The starting design is a 124-residue nanobody modelled against TAC, a phage tail assembly chaperone from Clostridium. All structures and binding effects described here are computed, and however reasonable they look, none has been measured.

Target sequence: MNIGKVQEYKIEIGEEILTFRFDFEALCKFEDKYDNSLEIVNEYLQQKKQYSNLIKILSCCCVEKDLTEEELKKAISLDFPTIKLLDVIGYQMLVGSLDLDKKDENKKETKSKKN

Starting nanobody: QVQLQESGGGLVQAGGSLKLSCTASGLVDEIKSMGWFRQIARKKREFVASINSILGTTNYLDSVKGRFIISRDDAKNTLYLQMNSLKPEDTAVYYCAANTVVRLRFREDTIDYWGQGTQVTVSS

This is the structural model for those sequences.
């Protein structure tokens, strides 16, 4: 787990700008909120129940306040560009925090250095 | 926290080409989208083109589509606007713009950072 470096994203949702990151506090909230938290993460990473699992994960990642799934669903318009944008962010945030065997030395912060 | 500096403006004859540059400095890793607006004299600033760093998508004002090409060099933190087949009605001050907040649309009223502008004048 990459404890020292956590990506965060400021996202305009509805009329608010909210900060999202998957840090240790978010992880603990996620585990406390969902008895099946490991299943949710695994399904999301396997692109299974993608949208509902994305909402569950994001609801625990807001820095400024505790979001419910209902609040988040109401604030996000159902259009595929918005959903795709949030999905990319959710995946990048989760993968970066969990350090899922990807060599970051080569890409993001390391992509041009990877070579 | 982000500074934007435009260059490449000038005088050009109708039908000609010009390439604008916008170099970003400061907290450039926080930039999520960039684009160009232009202001024709005494009119509201209008959107010209944008690029989204997360999705890799580009958008263009209908009247410039096919003539203007937006691109970005991440290694140089520089945004470009290649302007071809220029018309006198393209005469304007062109502004570089950037957002560090993730937003679906690149709208004037929600831009986080502006450049100071560069004049493009297209003569008949």
């Amino acid at each position: 787990m990459n404890i020292g470096k956590v990506q965060e994203y400021k996202i305009e949702i509805g009329e608010e700008i909210l900060t999202f990151r998957f840090d240790f506090e978010a992880l603990c909230k996620f585990e406390d909120k969902y008895d099946n938290s490991l299943e949710i993460v695994n399904e999301y990473l396997q692109q299974k129940k993608q949208y509902s699992n994305l909402i569950k994960i994001l609801s625990c990642c807001c820095v400024e306040k505790d979001l419910t799934e209902e609040e988040l669903k109401k604030a996000i318009s159902l259009d595929f560009p918005t959903i795709k944008l949030l999905d990319v962010i959710g995946y990048q945030m989760l993968v970066g925090s969990l350090d899922l065997d990807k060599k970051d030395e080569n890409k993001k912060e390391t992509k041009s250095k990877k070579n | 926290q982000v500074q934007l500096q435009e260059s490449g403006g000038g005088l050009v004859q109708a039908g000609g080409s010009l390439k604008l540059s916008c170099t970003a400095s400061g907290l450039v890793d926080e930039i999520k989208s960039m684009g160009w607006f232009r202001q024709i004299a005494r009119k509201k600033r209008e959107f010209v083109a944008s690029i989204n760093s997360i999705l890799g998508t580009t958008n263009y004002l209908d009247s410039v589509k096919g003539r203007f090409i937006i691109s970005r060099d991440d290694a140089k933190n520089t945004l470009y606007l290649q302007m071809n087949s220029l018309k006198p009605e393209d005469t304007a001050v062109y502004y570089c713009a950037a957002n560090t907040v993730v937003r679906l649309r690149f709208r004037e009223d929600t831009i986080d950072y502006w450049g100071q502008g560069t004049q493009v004048t297209v003569s008949s």

Numbering is sequential along each chain, not by an antibody scheme. The nanobody sits where a target strand (Y9 to E12, with I17 nearby) lies beside a helix (P81 to I89). From CDR2, I54 and L55 rest on the helix. In CDR3, V101 lies against the strand, while V102 makes backbone hydrogen bonds with it and reaches across to the helix. Binder R103 forms a salt bridge with target E12, and binder L104 touches target P81. Every change below is made in the nanobody, on the best design so far.

## Round 1: I54P/V101T

I54 rests on target L85, V88 and I89, and V101 on target K10, I11, E12 and I17. With proline and threonine in their places, predicted affinity falls sharply, and the pair is dropped. The model finds no reliable pose. Proline constrains the backbone and threonine brings a hydroxyl to a partly nonpolar site, so either could be responsible.

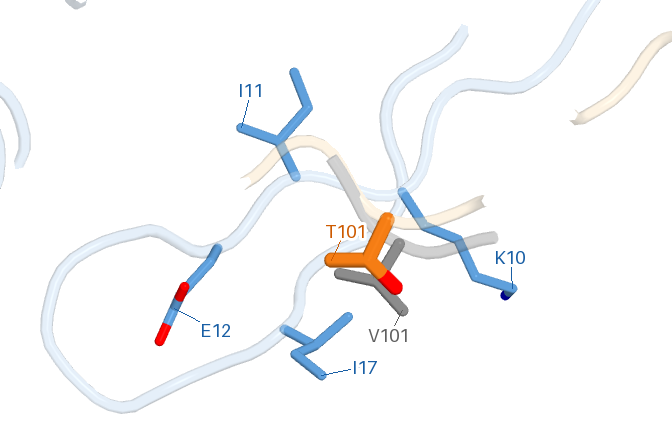
V101T beside target K10, I11, E12 and I17, with the old side chain gray, the new one orange and target residues blue. Each close-up shows one of several predicted models, with close polar atoms joined by dashes; some don't hold up in repeat predictions, and the text doesn't count them.

## Round 2: V102R

V102 pairs its backbone with target K10 and E12, and its side chain meets I11, L85 and I89. The arginine variant is a far poorer predicted binder and is discarded. Its placement is uncertain, but a long, charged side chain probably suits this hydrophobic spot badly.

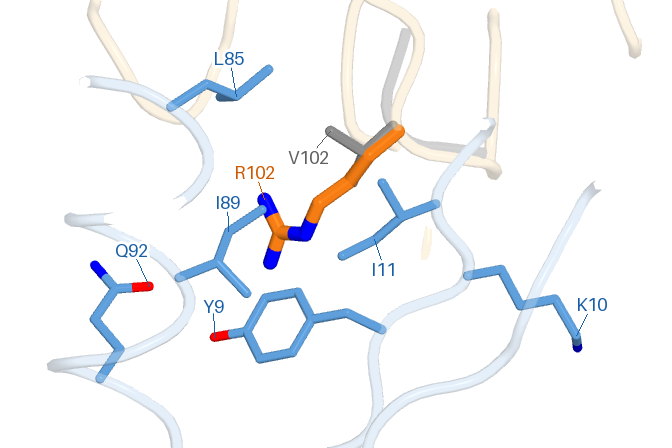
V102R laid onto the earlier pose, near target K10, I11, L85 and I89.

## Round 3: L55Y

L55 lies on target K84, L85 and V88. Tyrosine here is predicted to be deleterious, so leucine stays. No dependable pose emerges; the large ring may fit the helix surface less well.

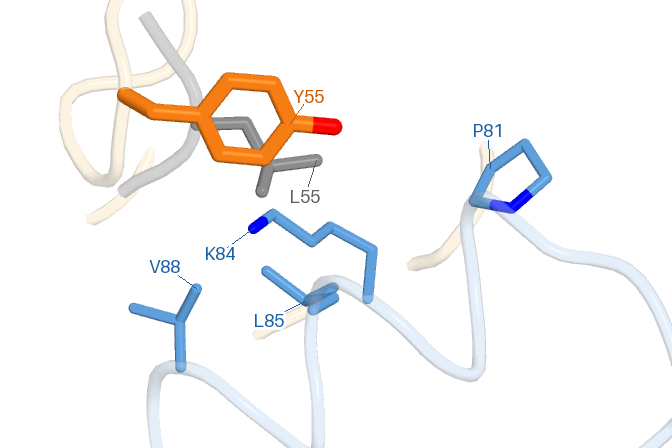
L55Y laid onto the earlier pose, near target K84, L85 and V88.

## Round 4: L55G

The same leucine, on target K84, L85 and V88, now becomes glycine. The variant is inferior by the score and is set aside. Again the pose is unresolved, but glycine has no side chain to cover the helix, which plausibly explains the loss.

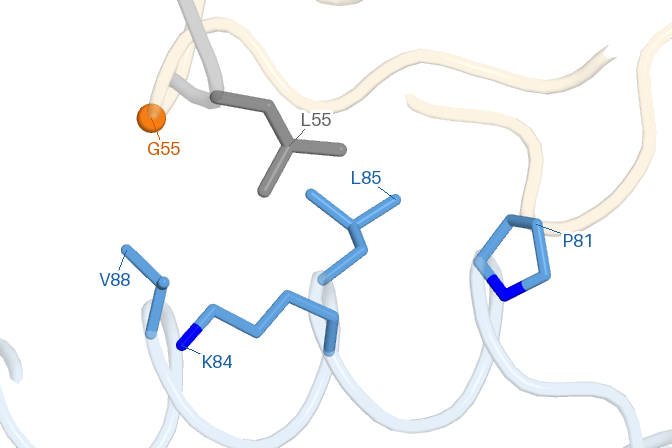
L55G with target P81, K84, L85 and V88.

## Round 5: L55M/R103Q

This round alters both the leucine on the target helix and the arginine paired with target E12. Together the changes are predicted to be very harmful, and neither is kept. The model cannot place the binder with confidence. Glutamine cannot form a salt bridge and methionine is more flexible than leucine, but their effects cannot be separated.

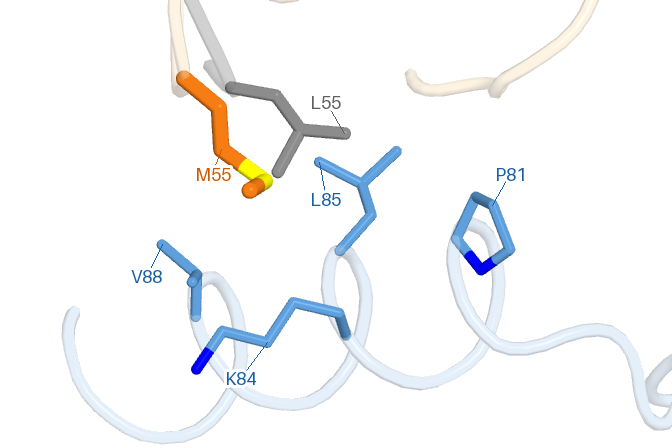
L55M with target P81, K84, L85 and V88.

## Round 6: L55I/L104I

Two leucines become isoleucine: L55, on target K84, L85 and V88, and L104, on target P81. The result is predicted to be neutral, and the starting design stands. I55 keeps the same partners, while I104 moves to target T82. A branched aliphatic residue of the same size seems acceptable at 55.

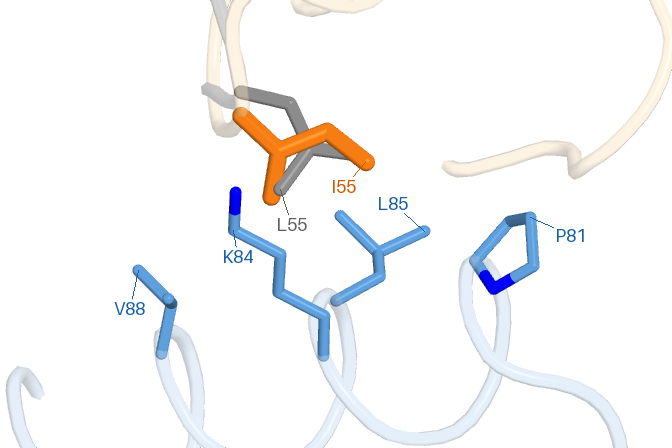
L55I with target P81, K84, L85 and V88.

## Round 7: K32R

K32, in CDR1, only grazes target Y9. With arginine, predicted affinity rises, and this becomes the best design so far. R32 lies against Y9 and hydrogen bonds to the backbone of target E8. The charge is unchanged, so the gain likely comes from the guanidinium group's reach, flat shape and hydrogen-bond donors.

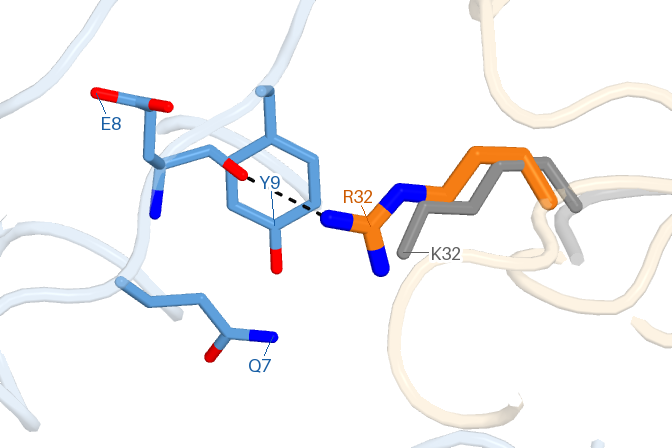
K32R with target Q7, E8 and Y9.

## Round 8: I54P

In the design carrying R32, I54 touches target Y9, L85, V88 and I89. Proline, now tried alone, gives a poorer predicted binder and is not retained. P54 keeps L85 and V88 but loses Y9 and I89, while binder L104 picks up target T82. The compact ring apparently cannot span the patch as isoleucine does.

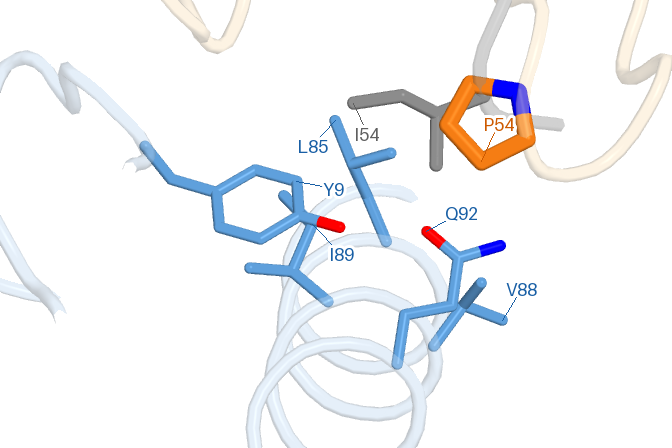
I54P with target Y9, L85, V88 and I89.

## Round 9: N52W/R103Y

N52 brushes target L85, and R103 holds the salt bridge to target E12. With aromatic residues at both, predicted affinity falls steeply, and the pair is rejected. The pose shifts: W52 meets L85, and Y103 lies on E12 and I17 with no salt bridge. Binder I54 and L55 lose L85 and V101 loses E12, though L104 gains T82. The new rings may displace existing contacts, but neither can be blamed alone.

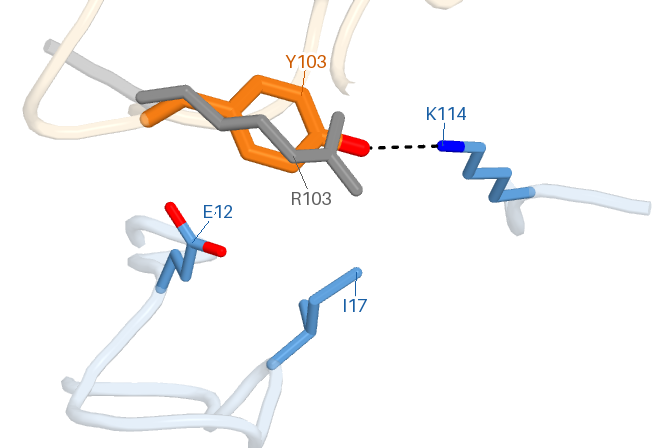
R103Y with target E12, I17 and K114.

## Round 10: V101A

V101 covers target K10, I11, E12 and I17. Trimming it to alanine is predicted to be strongly deleterious, so valine remains. A101 still reaches K10 and I17 but no longer I11 or E12, and binder L104 gains target T82. Valine's branches probably provide a close fit along the strand that a methyl group cannot.

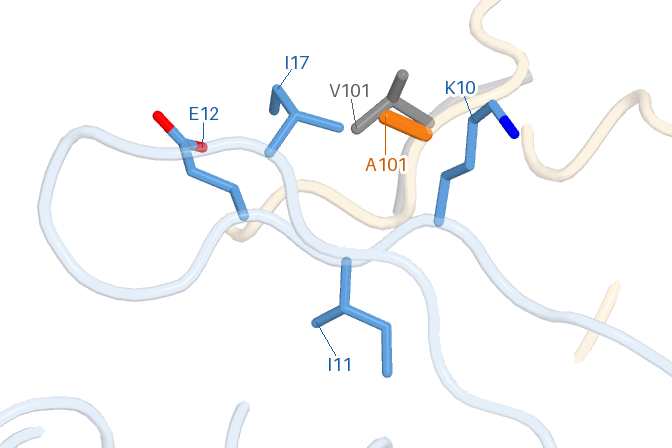
V101A with target K10, I11, E12 and I17.

## Round 11: L104S

L104 rests on target P81. The serine variant is superior by the score, and S104 joins R32 in the best design so far. The serine makes only a glancing contact with target T82, so the contacts do not explain the gain. Perhaps a small polar residue suits this edge, near target D79, better than leucine or isoleucine.

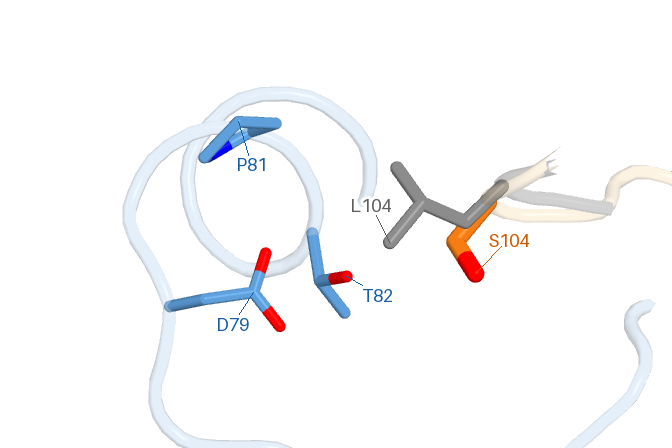
L104S with target D79, P81 and T82.

## Round 12: N52L

N52 has only a light contact with target L85. Leucine here is predicted to be harmful and is not adopted. L52 does settle against L85, as tryptophan did, so an added hydrophobic contact is not enough. Asparagine may help shape CDR2, though the contacts do not show this.

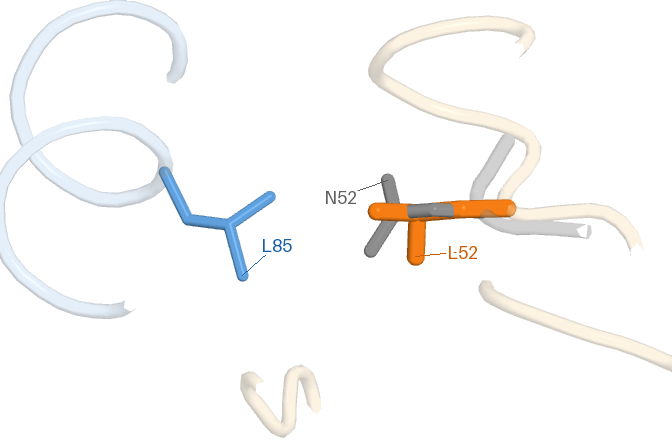
N52L with target L85.

## Round 13: I54L/L55F

Here I54 sits on target L85, V88 and I89, and L55 on K84, L85 and V88. The double variant is a much poorer predicted binder, and both originals stay. L54 touches Y9 and I89 but loses L85 and V88, while F55 loses K84. Both replacements are hydrophobic, which suggests that shape matters at one or both positions.

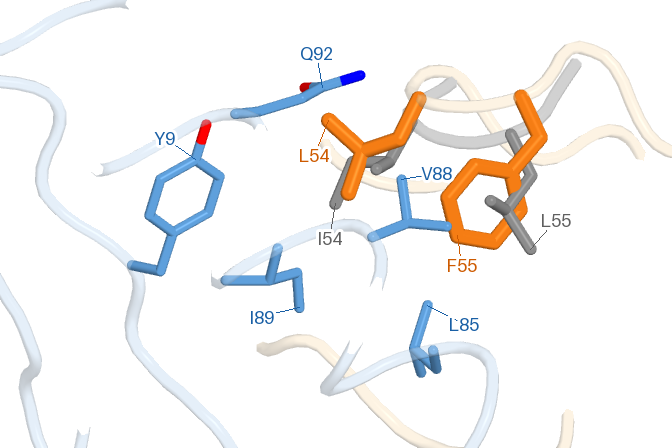
I54L/L55F with the old binder laid onto the new pose, near target Y9, L85, V88 and I89.

## Round 14: R105D

R105, in CDR3, has no lasting contact with the target. Reversing its charge is predicted to be harmless but no improvement, so the change is not carried forward. D105 also stays clear of the target, which probably explains the tolerance. Binder R107 gains a salt bridge to target E12 without an evident net benefit.

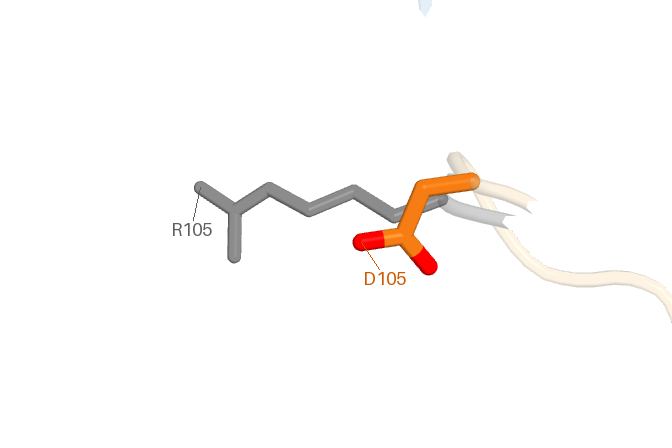
R105D, with no target residue close enough to be drawn.

## Round 15: V102Q

V102 bonds to the backbone of target K10 and E12 and nestles against I11, L85 and I89. With glutamine, predicted affinity drops a long way, and valine is kept. Q102 preserves these contacts, but binder R32 loses E8 and Y9, and I54 loses I89. New salt bridges (binder R105 to target D79, binder R107 to target E12) and a contact from S104 to target P81 do not compensate. Like arginine, glutamine is probably too long and polar for this site.

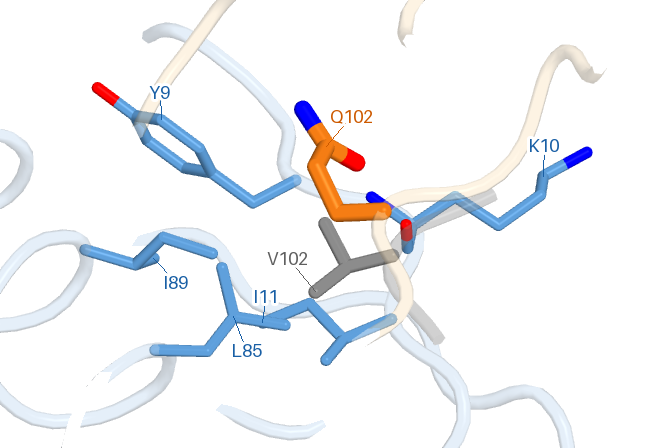
V102Q with target Y9, K10, I11, L85 and I89.

## Round 16: S53F/E108A

Neither S53 in CDR2 nor E108 in CDR3 touches the target consistently. The pair is predicted to be beneficial, and both enter the best design so far alongside R32 and S104. The new residues also make no stable target contact, although binder S104 now rests on target P81. An indirect effect on loop shape or charge is possible, and neither change can be credited alone.

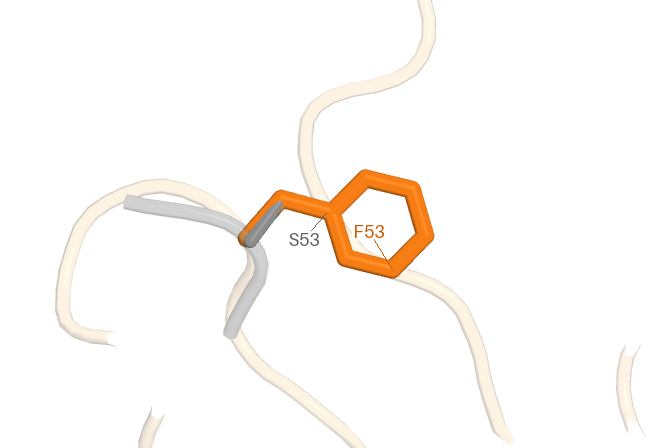
S53F, with no target residue close enough to be drawn.

## Round 17: V101G

V101, on target K10, I11, E12 and I17, now loses its side chain entirely. The variant is far inferior by the score and is discarded. No trustworthy pose is found. As with alanine, lost packing is the likely cause, and glycine may also loosen the loop.

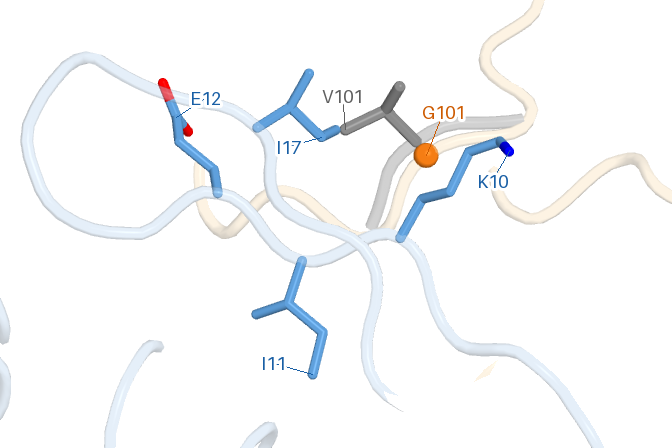
V101G with target K10, I11, E12 and I17.

## Round 18: R103S

R103 lies along target E12 and pairs with its charge. Serine makes a poorer predicted binder, so arginine stays. S103 still touches E12 and hydrogen bonds to it, and binder R107 forms a salt bridge there instead. These seem to be incomplete substitutes for the original ion pair.

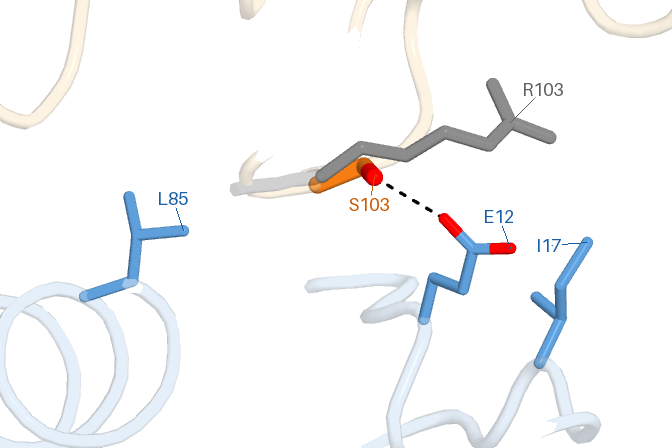
R103S with target E12, I17 and L85.

## Round 19: R103N

The same arginine, paired with target E12, becomes asparagine. This is predicted to be very harmful and is not kept. N103 touches E12 and hydrogen bonds to its backbone, but the salt bridge is gone. Binder V102 loses its backbone bond to E12 while gaining target Y9, and S104 leaves target P81. The disturbed strand pairing may be why asparagine costs more than serine.

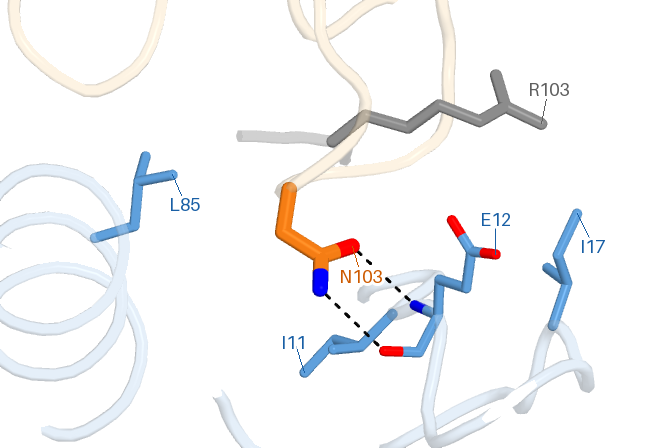
R103N with target I11, E12, I17 and L85.

## The final design

The best design overall carries K32R/S53F/L104S/E108A. It is a far better predicted binder than the start, and its interface is modelled with confidence.

Final nanobody: QVQLQESGGGLVQAGGSLKLSCTASGLVDEIRSMGWFRQIARKKREFVASINFILGTTNYLDSVKGRFIISRDDAKNTLYLQMNSLKPEDTAVYYCAANTVVRSRFRADTIDYWGQGTQVTVSS

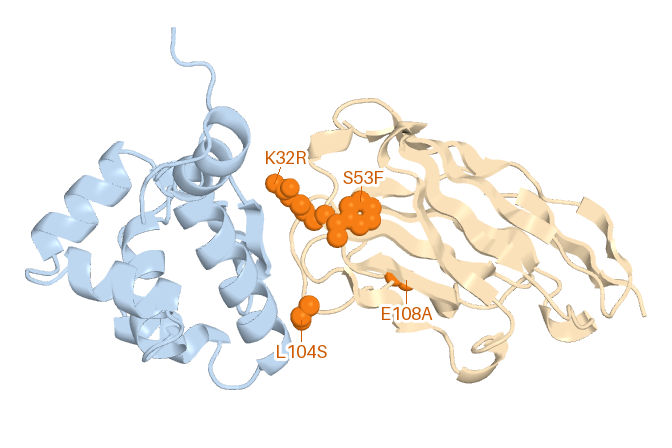
The final complex, with the target pale blue, the binder pale orange and the side chains that differ from the start as orange spheres.

On the target strand, the predictions favor valine at binder positions 101 and 102. V101 covers K10, I11, E12 and I17, while V102 pairs with the backbone and fits among I11, L85 and I89. Arginine is preferred at 103, for its salt bridge to target E12. On the target helix, the predictions favor branched aliphatic residues: isoleucine at binder position 54, and leucine or probably isoleucine at 55.

At the edges, they favor binder R32 against target E8 and Y9, and binder S104, which in the final model touches target P81 and hydrogen bonds to D79. F53 and A108 are supported only as a pair, and N52 is best left in place.

The changes to avoid, by these predictions, are smaller residues at 101, long polar ones at 102, neutral ones at 103, proline at 54, glycine or tyrosine at 55, and hydrophobic bulk at 52.